A single tyrosine stands out on this target, partway along a greasy N-terminal helix, with an arginine a few residues further on. It offers a flat aromatic face and a polar hydroxyl where most of its neighbours offer only oil. The target is retinol dehydrogenase 16 from Neobatrachia, and the binder is a 63-residue minibinder built mainly from two helices. Every structure and binding effect described here is a computed estimate, and only experiments could confirm it.

Target sequence: MWLHLLVLVVIIFLYRWYRYSLTLENLSDKYVLITGCDSGFGNQLAKRLDELGMRVLATCLTEQGADNLKKETSSRLQTVILDIANTSSVHSVATWVSNILGEKDLWGLVNNAGTGMPGAPNEWLSREDFAKVLNVNLLGPIDVTLKLLPLLRKSKGRIVNVSSIVGRVTFCGGGYCISKFGVEAFSDSLR

Starting binder: PSEKEKIKKARKKFLKMLIKLLENQIKLYKKDYKSTKDKEDKKFLKQLIKIAKKLLKEFKSDQ

Predicted structure:
């Protein structure tokens, strides 16, 4: 039941982004980094923002995901491989973003990358299951945000945590819920 | 076609995506409402359906 609420909240959040975009005169100079664009919401969002004329920087876990996304988008969209659980990979992506931006600012960051668990009760999950989910869903977004924060502050850019919406609504689901709630607490501490 | 027209078309496509996502969610809420016996879950789903239908009307008015 709570999963239904979370999906509805994500839809509302995207609608608010849509409404905000109606007030912007020039989207072609707005850079947005979206993590986790191989499939799902990240893939769809990347395509739609690219169609709006924005400069989408899309991370993918696999070369196949990156190639598929580039085939379906404009030349403005750029891809990079990111393993969000690997801090060296995050560092390389942050450097890549900084080089693309030059003196420009990052307008937005969408922390969408994540991994889910099967719908198993918490008592069935091992410590390693929780650690894997927390590394991807909590530590990864924190690492990305910290490395990109200087680029966001100059533009008064927005950080959108797709996972933080879930983290505000407590529901059963093992490490996924815990990791999402932790991302929200971290984002609040950055204010 | 001008850049202004391309952007309008892309905005319509983005809104259509949101409308479709919301319509699919309403279908799921109605399905679960019919199959659940828990009184509090039915009440919660009824509220979600009401909110989602109101939002759908608002999204469609922006088309």
């Amino acid at each position: 039941m709570w999963l239904h609420l979370l999906v509805l909240v994500v839809i509302i959040f995207l609608y608010r982004w849509y409404r905000y975009s109606l007030t912007l005169e020039n989207l072609s100079d707005k850079y947005v980094l979206i993590t986790g664009c191989d499939s799902g919401f990240g893939n769809q969002l990347a395509k739609r923002l690219d169609e709006l004329g924005m400069r989408v920087l899309a991370t993918c876990l696999t070369e196949q995901g990156a190639d598929n996304l580039k085939k379906e988008t404009s030349s403005r969209l750029q891809t990079v491989i990111l393993d969000i659980a690997n801090t060296s990979s995050v560092h390389s992506v942050a450097t890549w973003v900084s080089n693309i931006l030059g003196e420009k600012d990052l307008w937005g960051l969408v922390n969408n990358a994540g991994t889910g668990m099967p719908g198993a009760p918490n008592e069935w999950l091992s410590r390693e299951d929780f650690a894997k989910v927390l590394n991807v869903n909590l530590l990864g977004p924190i690492d990305v945000t910290l490395k990109l924060l200087p680029l966001l502050r100059k533009s008064k850019g927005r950080i959108v945590n797709v996972s933080s919406i879930v983290g505000r609504v407590t529901f059963c689901g093992g490490g996924y819920c815990i990791s999402k709630f932790g991302v929200e607490a971290f984002s609040d501490s950055l204010r | 076609p001008s850049e202004k027209e391309k952007i309008k078309k892309a905005r319509k496509k983005f809104l259509k995506m949101l409308i479709k996502l919301l319509e699919n969610q309403i279908k799921l809420y109605k399905k679960d409402y019919k199959s659940t016996k828990d009184k509090e879950d039915k009440k919660f789903l009824k509220q979600l359906i009401k909110i989602a239908k109101k939002l759908l009307k608002e999204f469609k008015s922006d088309q």

The tyrosine is the target's Y15. In the starting model it meets the binder's L15, L18, E58 and F59, and it hydrogen-bonds with the binder's D62, which also forms a salt bridge with the target's R19. The rest of the site comprises the target's first helix, a second helix from F41 to L52, and the loop around L24 to L27. Each round changes one or two binder residues in the working design, and a change is kept only if the predictions favor it.

Problem: The binder's R11, on helix 1, hydrogen-bonds through its side chain to the backbone of the target's S21 and lies against L22 and L52. L18, one of the leucines facing the target's L14 and Y15, is on the same helix. What happens with R11K + L18F, which keeps the positive charge and enlarges the leucine?

Solution: The double mutant is a poorer predicted binder, so the working design stays as it is. The model doesn't place either new side chain reliably, which leaves no contacts to explain the result and no way to divide the blame.

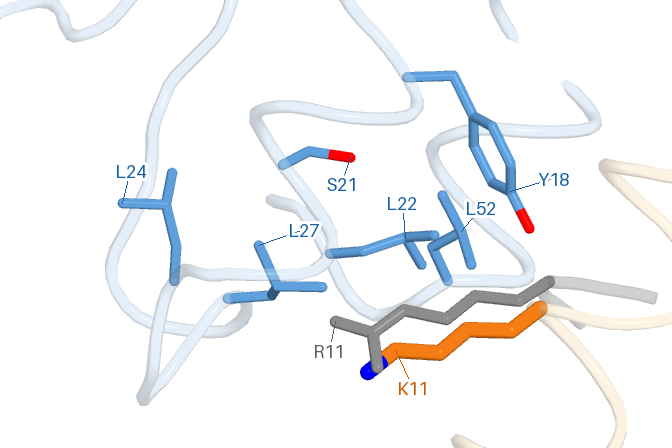
Binder mutation R11K, old side chain in gray and new one in orange, with target residues Y18, S21, L22, L24, L27 and L52 in blue. Throughout, dashed lines are the polar contacts of just the one model drawn; the text counts only contacts that most of the models share.

Problem: E58 sits on helix 2 of the binder, its charged side chain resting against the target's Y15. Would E58M, a flexible and uncharged replacement, suit that ring?

Solution: E58M is predicted to stabilize the complex, and it joins the working design. M58 still lies against Y15, so the partner is the same and the chemistry differs. An apolar side chain probably suits an aromatic face better than a carboxylate does. Small shifts elsewhere go both ways: the binder's L28 and L55 gain contacts with the target's R168 and L8, while L21 and F44 lose theirs with I11 and L5.

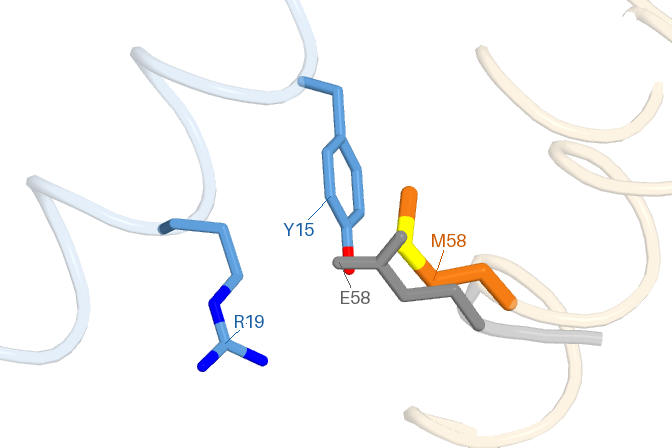
Binder mutation E58M beside target residues Y15 and R19.

Problem: Q25, on helix 1, touches the target's V7 in a greasy stretch of the first helix. Should a polar residue there give way to leucine, as in Q25L?

Solution: Q25L is a poorer predicted binder, and Q25 stays. This is surprising, because L25 keeps V7 and adds L8 and I11, while the binder's L45 picks up H4. The contacts don't explain the loss; they show only that more greasy contact isn't always predicted to help.

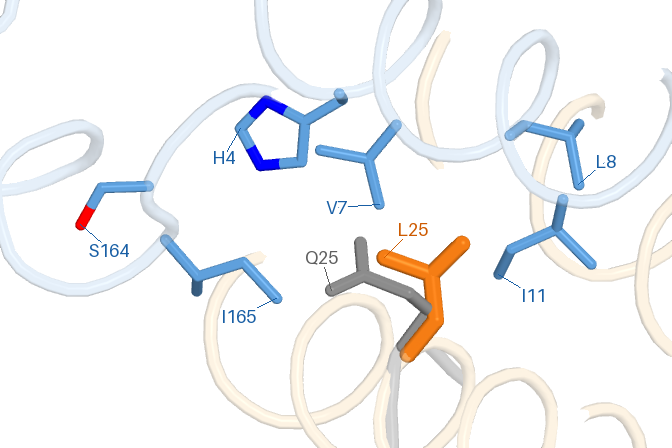
Binder mutation Q25L with target residues H4, V7, L8, I11, S164 and I165.

Problem: Back to R11. In the current model its side chain hydrogen-bonds to the backbone of both S21 and L24 on the target, and it still covers L22 and L52. Does the site need that positive charge, or would the neutral R11Q do?

Solution: R11Q is a better predicted binder and is carried forward. Q11 keeps the hydrogen bond to the S21 backbone and the contacts with L22 and L52, but gives up the one to L24. A likely reason is that a neutral side chain pays less than a charged one for being buried at the interface.

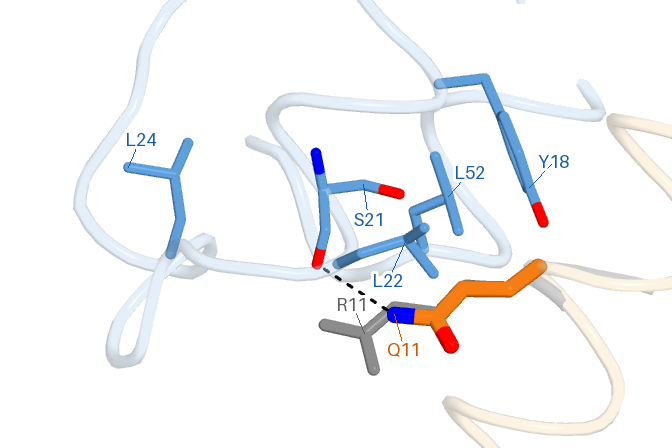
Binder mutation R11Q with target residues Y18, S21, L22, L24 and L52.

Problem: The binder's L22 makes only marginal contact with the target's L8 and I11, while D41, at the start of the interface on helix 2, rests against the target's M1. Can L22F + D41L get more from both places?

Solution: The pair is predicted to destabilize the complex, and neither mutation is kept. F22 does settle firmly against L8 and I11, and L41 still meets M1. But the binder's L28 loses H4, L45 loses M1, and L48 trades L5 for L8. Perhaps the bulkier side chains disturb their neighbours, though the round can't say which mutation matters more.

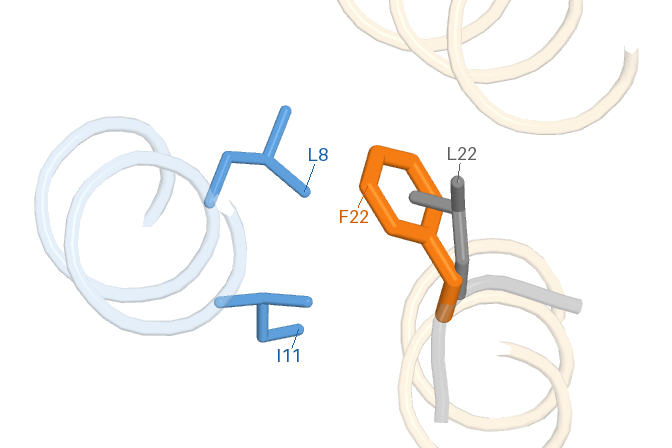
Binder mutation L22F with target residues L8 and I11.

Problem: M17, on helix 1, reaches only the target's Q44 in the current model. Q11R + M17F tries a ring there while restoring arginine at position 11. Does the combination pay off?

Solution: It is a poorer predicted binder, and the working design keeps Q11 and M17. On contacts alone it looks richer: F17 covers F41, Q44, L45 and R48, and R11 regains its hydrogen bond to the L24 backbone. The return of a buried charge at position 11 may be the cost, in line with the earlier R11Q result, but the effect of M17F isn't isolated.

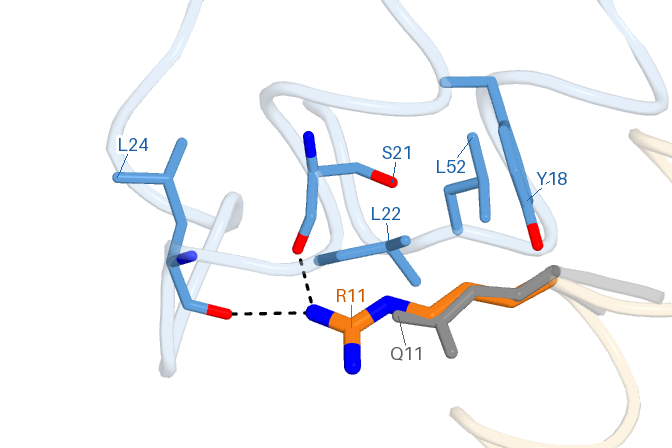
Binder mutation Q11R with target residues Y18, S21, L22, L24 and L52.

Problem: If a neutral polar residue works at position 11, does its length matter? Q11T keeps a hydrogen-bonding group but shortens the side chain.

Solution: Q11T is a far poorer predicted binder, and Q11 remains. The model gives no trustworthy placement for T11, so its contacts can't be read. The simplest inference is that threonine is too short to replace what Q11 does at the S21 backbone, L22 and L52.

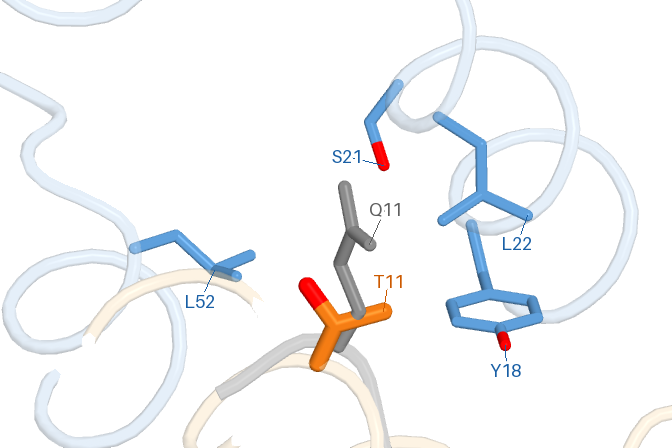
Binder mutation Q11T with target residues Y18, S21, L22 and L52.

Problem: L28 rests against the target's H4 from the later part of helix 1. Does the exact shape of this greasy side chain matter, or is L28I just as good?

Solution: L28I is about as good a predicted binder as the working design, which is left unchanged. I28 makes only a glancing contact with H4, so that contact probably contributes little.

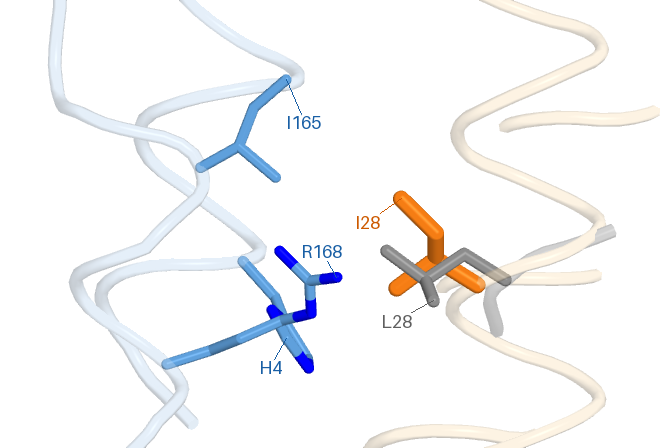
Binder mutation L28I with target residues H4, I165 and R168.

Problem: The binder's L15 sits between two target tyrosines, Y15 and Y18. Q11T + L15Y adds a third tyrosine to the group and puts threonine at position 11 again. How does the pair fare?

Solution: Together they are predicted to destabilize the complex badly, and both are dropped. Neither new side chain has a dependable position in the model. Q11T alone already did severe damage, so this round says little about L15Y.

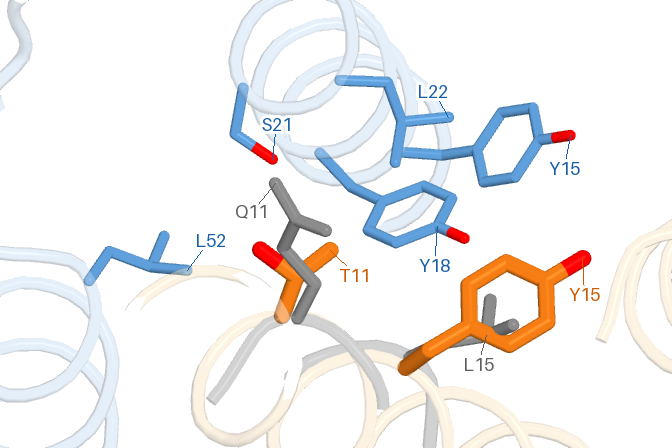
Binder mutations Q11T and L15Y, laid onto the earlier design's pose, with target residues Y15, Y18, S21, L22 and L52.

Problem: Y29 both rests on the target's H4 and hydrogen-bonds to its backbone, and Q25 touches V7 nearby. What if both turn greasy, as Q25L + Y29M?

Solution: The predictions see practically no difference, so Q25 and Y29 stay. L25 reaches H4, V7 and L8, and M29 still covers H4 but loses the hydrogen bond. L22 gains I11 while L28 loses H4. Gains and losses may simply cancel. Q25L alone was poorer in an earlier version, but whether Y29M offsets it is untested.

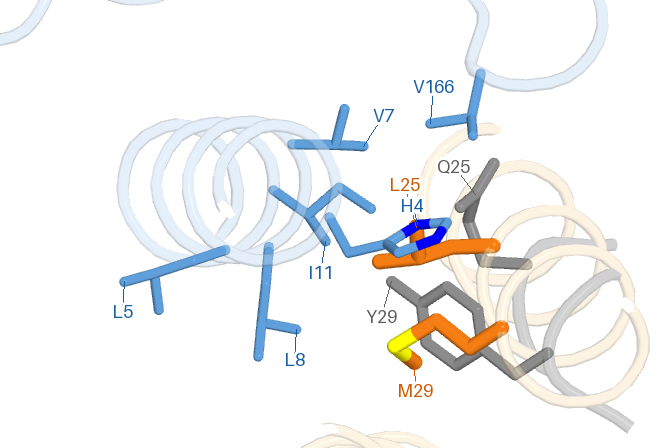
Binder mutations Q25L and Y29M with target residues H4, L5, V7, L8, I11 and V166.

Problem: M17 still touches only Q44 on the target's second helix, and K20, one turn along, has no lasting target contact. What does M17W + K20F do?

Solution: The double mutant is a better predicted binder, and both mutations enter the working design. W17 spreads over F41, Q44, L45 and R48 and also hydrogen-bonds with Q44, while the binder's L21 lets go of F41. A large aromatic that can also form a hydrogen bond suits this mixed surface. F20 has no steady target contact, so its share in the gain is unknown.

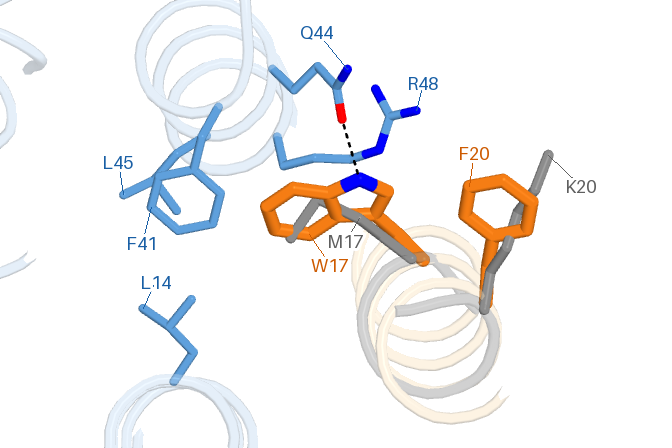
Binder mutations M17W and K20F with target residues L14, F41, Q44, L45 and R48.

Problem: The target's R48 lies under W17, so an acid there could pair with it. W17D + L48T tests this, while also trimming L48, a helix 2 leucine that covers H4 and L5. Is the new charge pair worth it?

Solution: No; this is a far poorer predicted binder, and W17 and L48 stay. D17 does form the salt bridge with R48, but contact with F41, Q44 and L45 disappears. T48 only grazes H4, L5 and L8, though L45 gains H4. One salt bridge probably can't repay so much lost greasy surface, although the two mutations can't be judged separately.

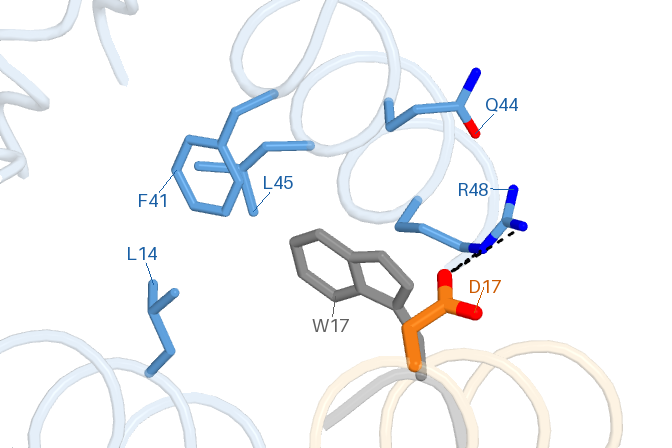
Binder mutation W17D with target residues L14, F41, Q44, L45 and R48.

Problem: K13 forms a salt bridge with the target's E51 but also sits near the like-charged R48. K13F + L15F removes that charge and puts a second ring near Y15 and Y18. Is the lysine worth its awkward neighbour?

Solution: The pair is predicted to destabilize the complex strongly, so K13 and L15 are retained. F13 touches only R48, whereas F15 keeps both tyrosines. Losing the charge pair with E51 is a plausible cause, but L15F could also contribute.

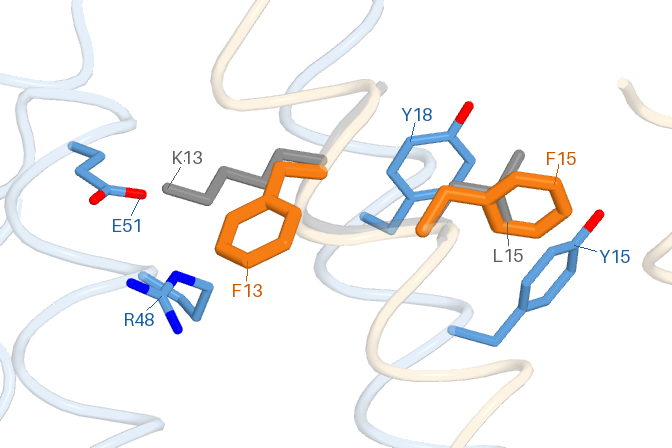
Binder mutations K13F and L15F with target residues Y15, Y18, R48 and E51.

Problem: Now that W17 is in place, does arginine suit position 11 after all? Q11R + A52G asks this while also removing the small side chain of A52, which touches the target's L8 from helix 2.

Solution: The result is a poorer predicted binder, and Q11 and A52 stay. R11 again adds a hydrogen bond to the L24 backbone, and again that doesn't bring a gain. G52 has no steady contact; I51 picks up L8, but L48 loses L5. Renewed charge at position 11 may be part of the cost, with A52G as a possible partner in it.

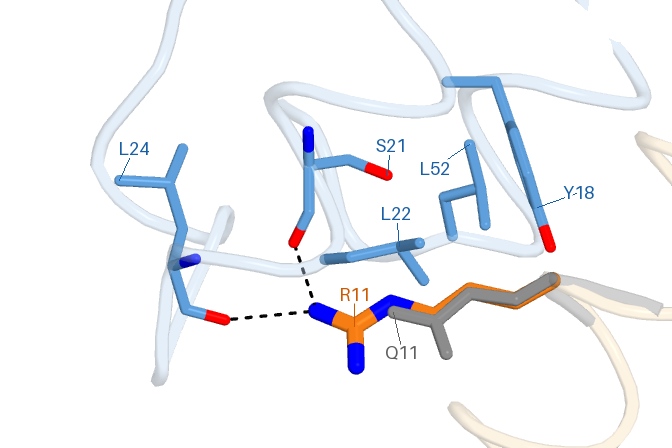
Binder mutation Q11R with target residues Y18, S21, L22, L24 and L52.

Problem: I7, near the start of helix 1, only brushes the target's L52, and D41 rests on M1. Could I7F + D41N use the nearby loop better and remove a charge?

Solution: The pair is a better predicted binder, and both mutations are adopted. F7 now lies against E25, N26 and L27, and its larger ring plausibly fills space that isoleucine left open. N41 keeps M1. Q11 gains a hydrogen bond with the S21 side chain and F14 gains L14, while Q11 loses L22 and K13 rests less closely on E51. The credit belongs to the pair.

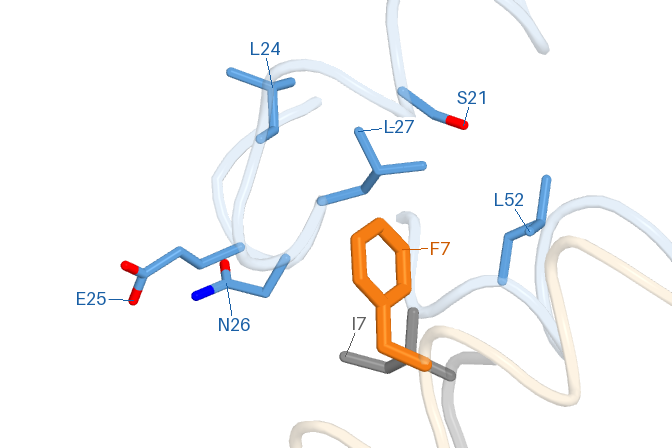
Binder mutation I7F with target residues S21, L24, E25, N26, L27 and L52.

That working design is the overall best, carrying I7F, R11Q, M17W, K20F, D41N and E58M. It is a far better predicted binder than the starting one.

Final binder: PSEKEKFKKAQKKFLKWLIFLLENQIKLYKKDYKSTKDKENKKFLKQLIKIAKKLLKMFKSDQ

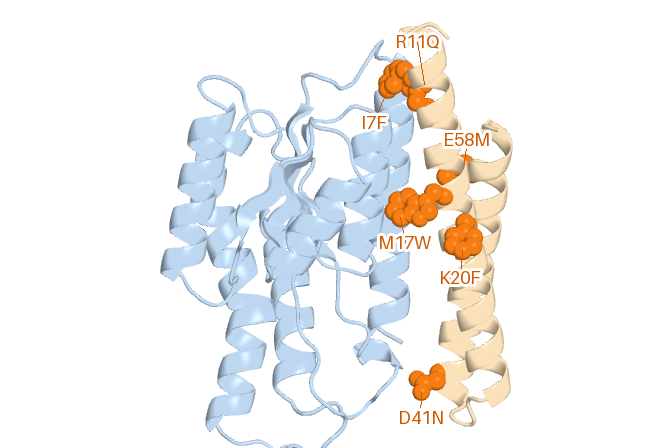
The whole final complex, with the target in pale blue, the binder in pale orange and the side chains that differ from the start as orange spheres.

What does this target want from a binder? The predictions favor a neutral polar side chain at position 11, long enough to reach the S21 backbone: threonine does far worse, and arginine does worse whenever it returns, though always with a second mutation. At position 17 they favor a broad aromatic over F41, Q44, L45 and R48. Tryptophan arrived with K20F, and phenylalanine was tried only alongside Q11R, so that preference is less certain. An apolar residue at 58 suits Y15, and a ring at 7 appears to suit the E25 to L27 loop, though it came with D41N.

Some starting residues also look worth keeping. K13 pairs with E51, L15 and L18 line Y15, L48 covers H4 and L5, and D62 engages Y15 and R19; of these, D62 was never varied, and the others were changed only in pairs. Position 28 tolerates either leucine or isoleucine. The predictions advise against a short side chain at 11, against trading the greasy contact at 17 for a lone charge, and against assuming that extra contacts mean better binding, as Q25L shows.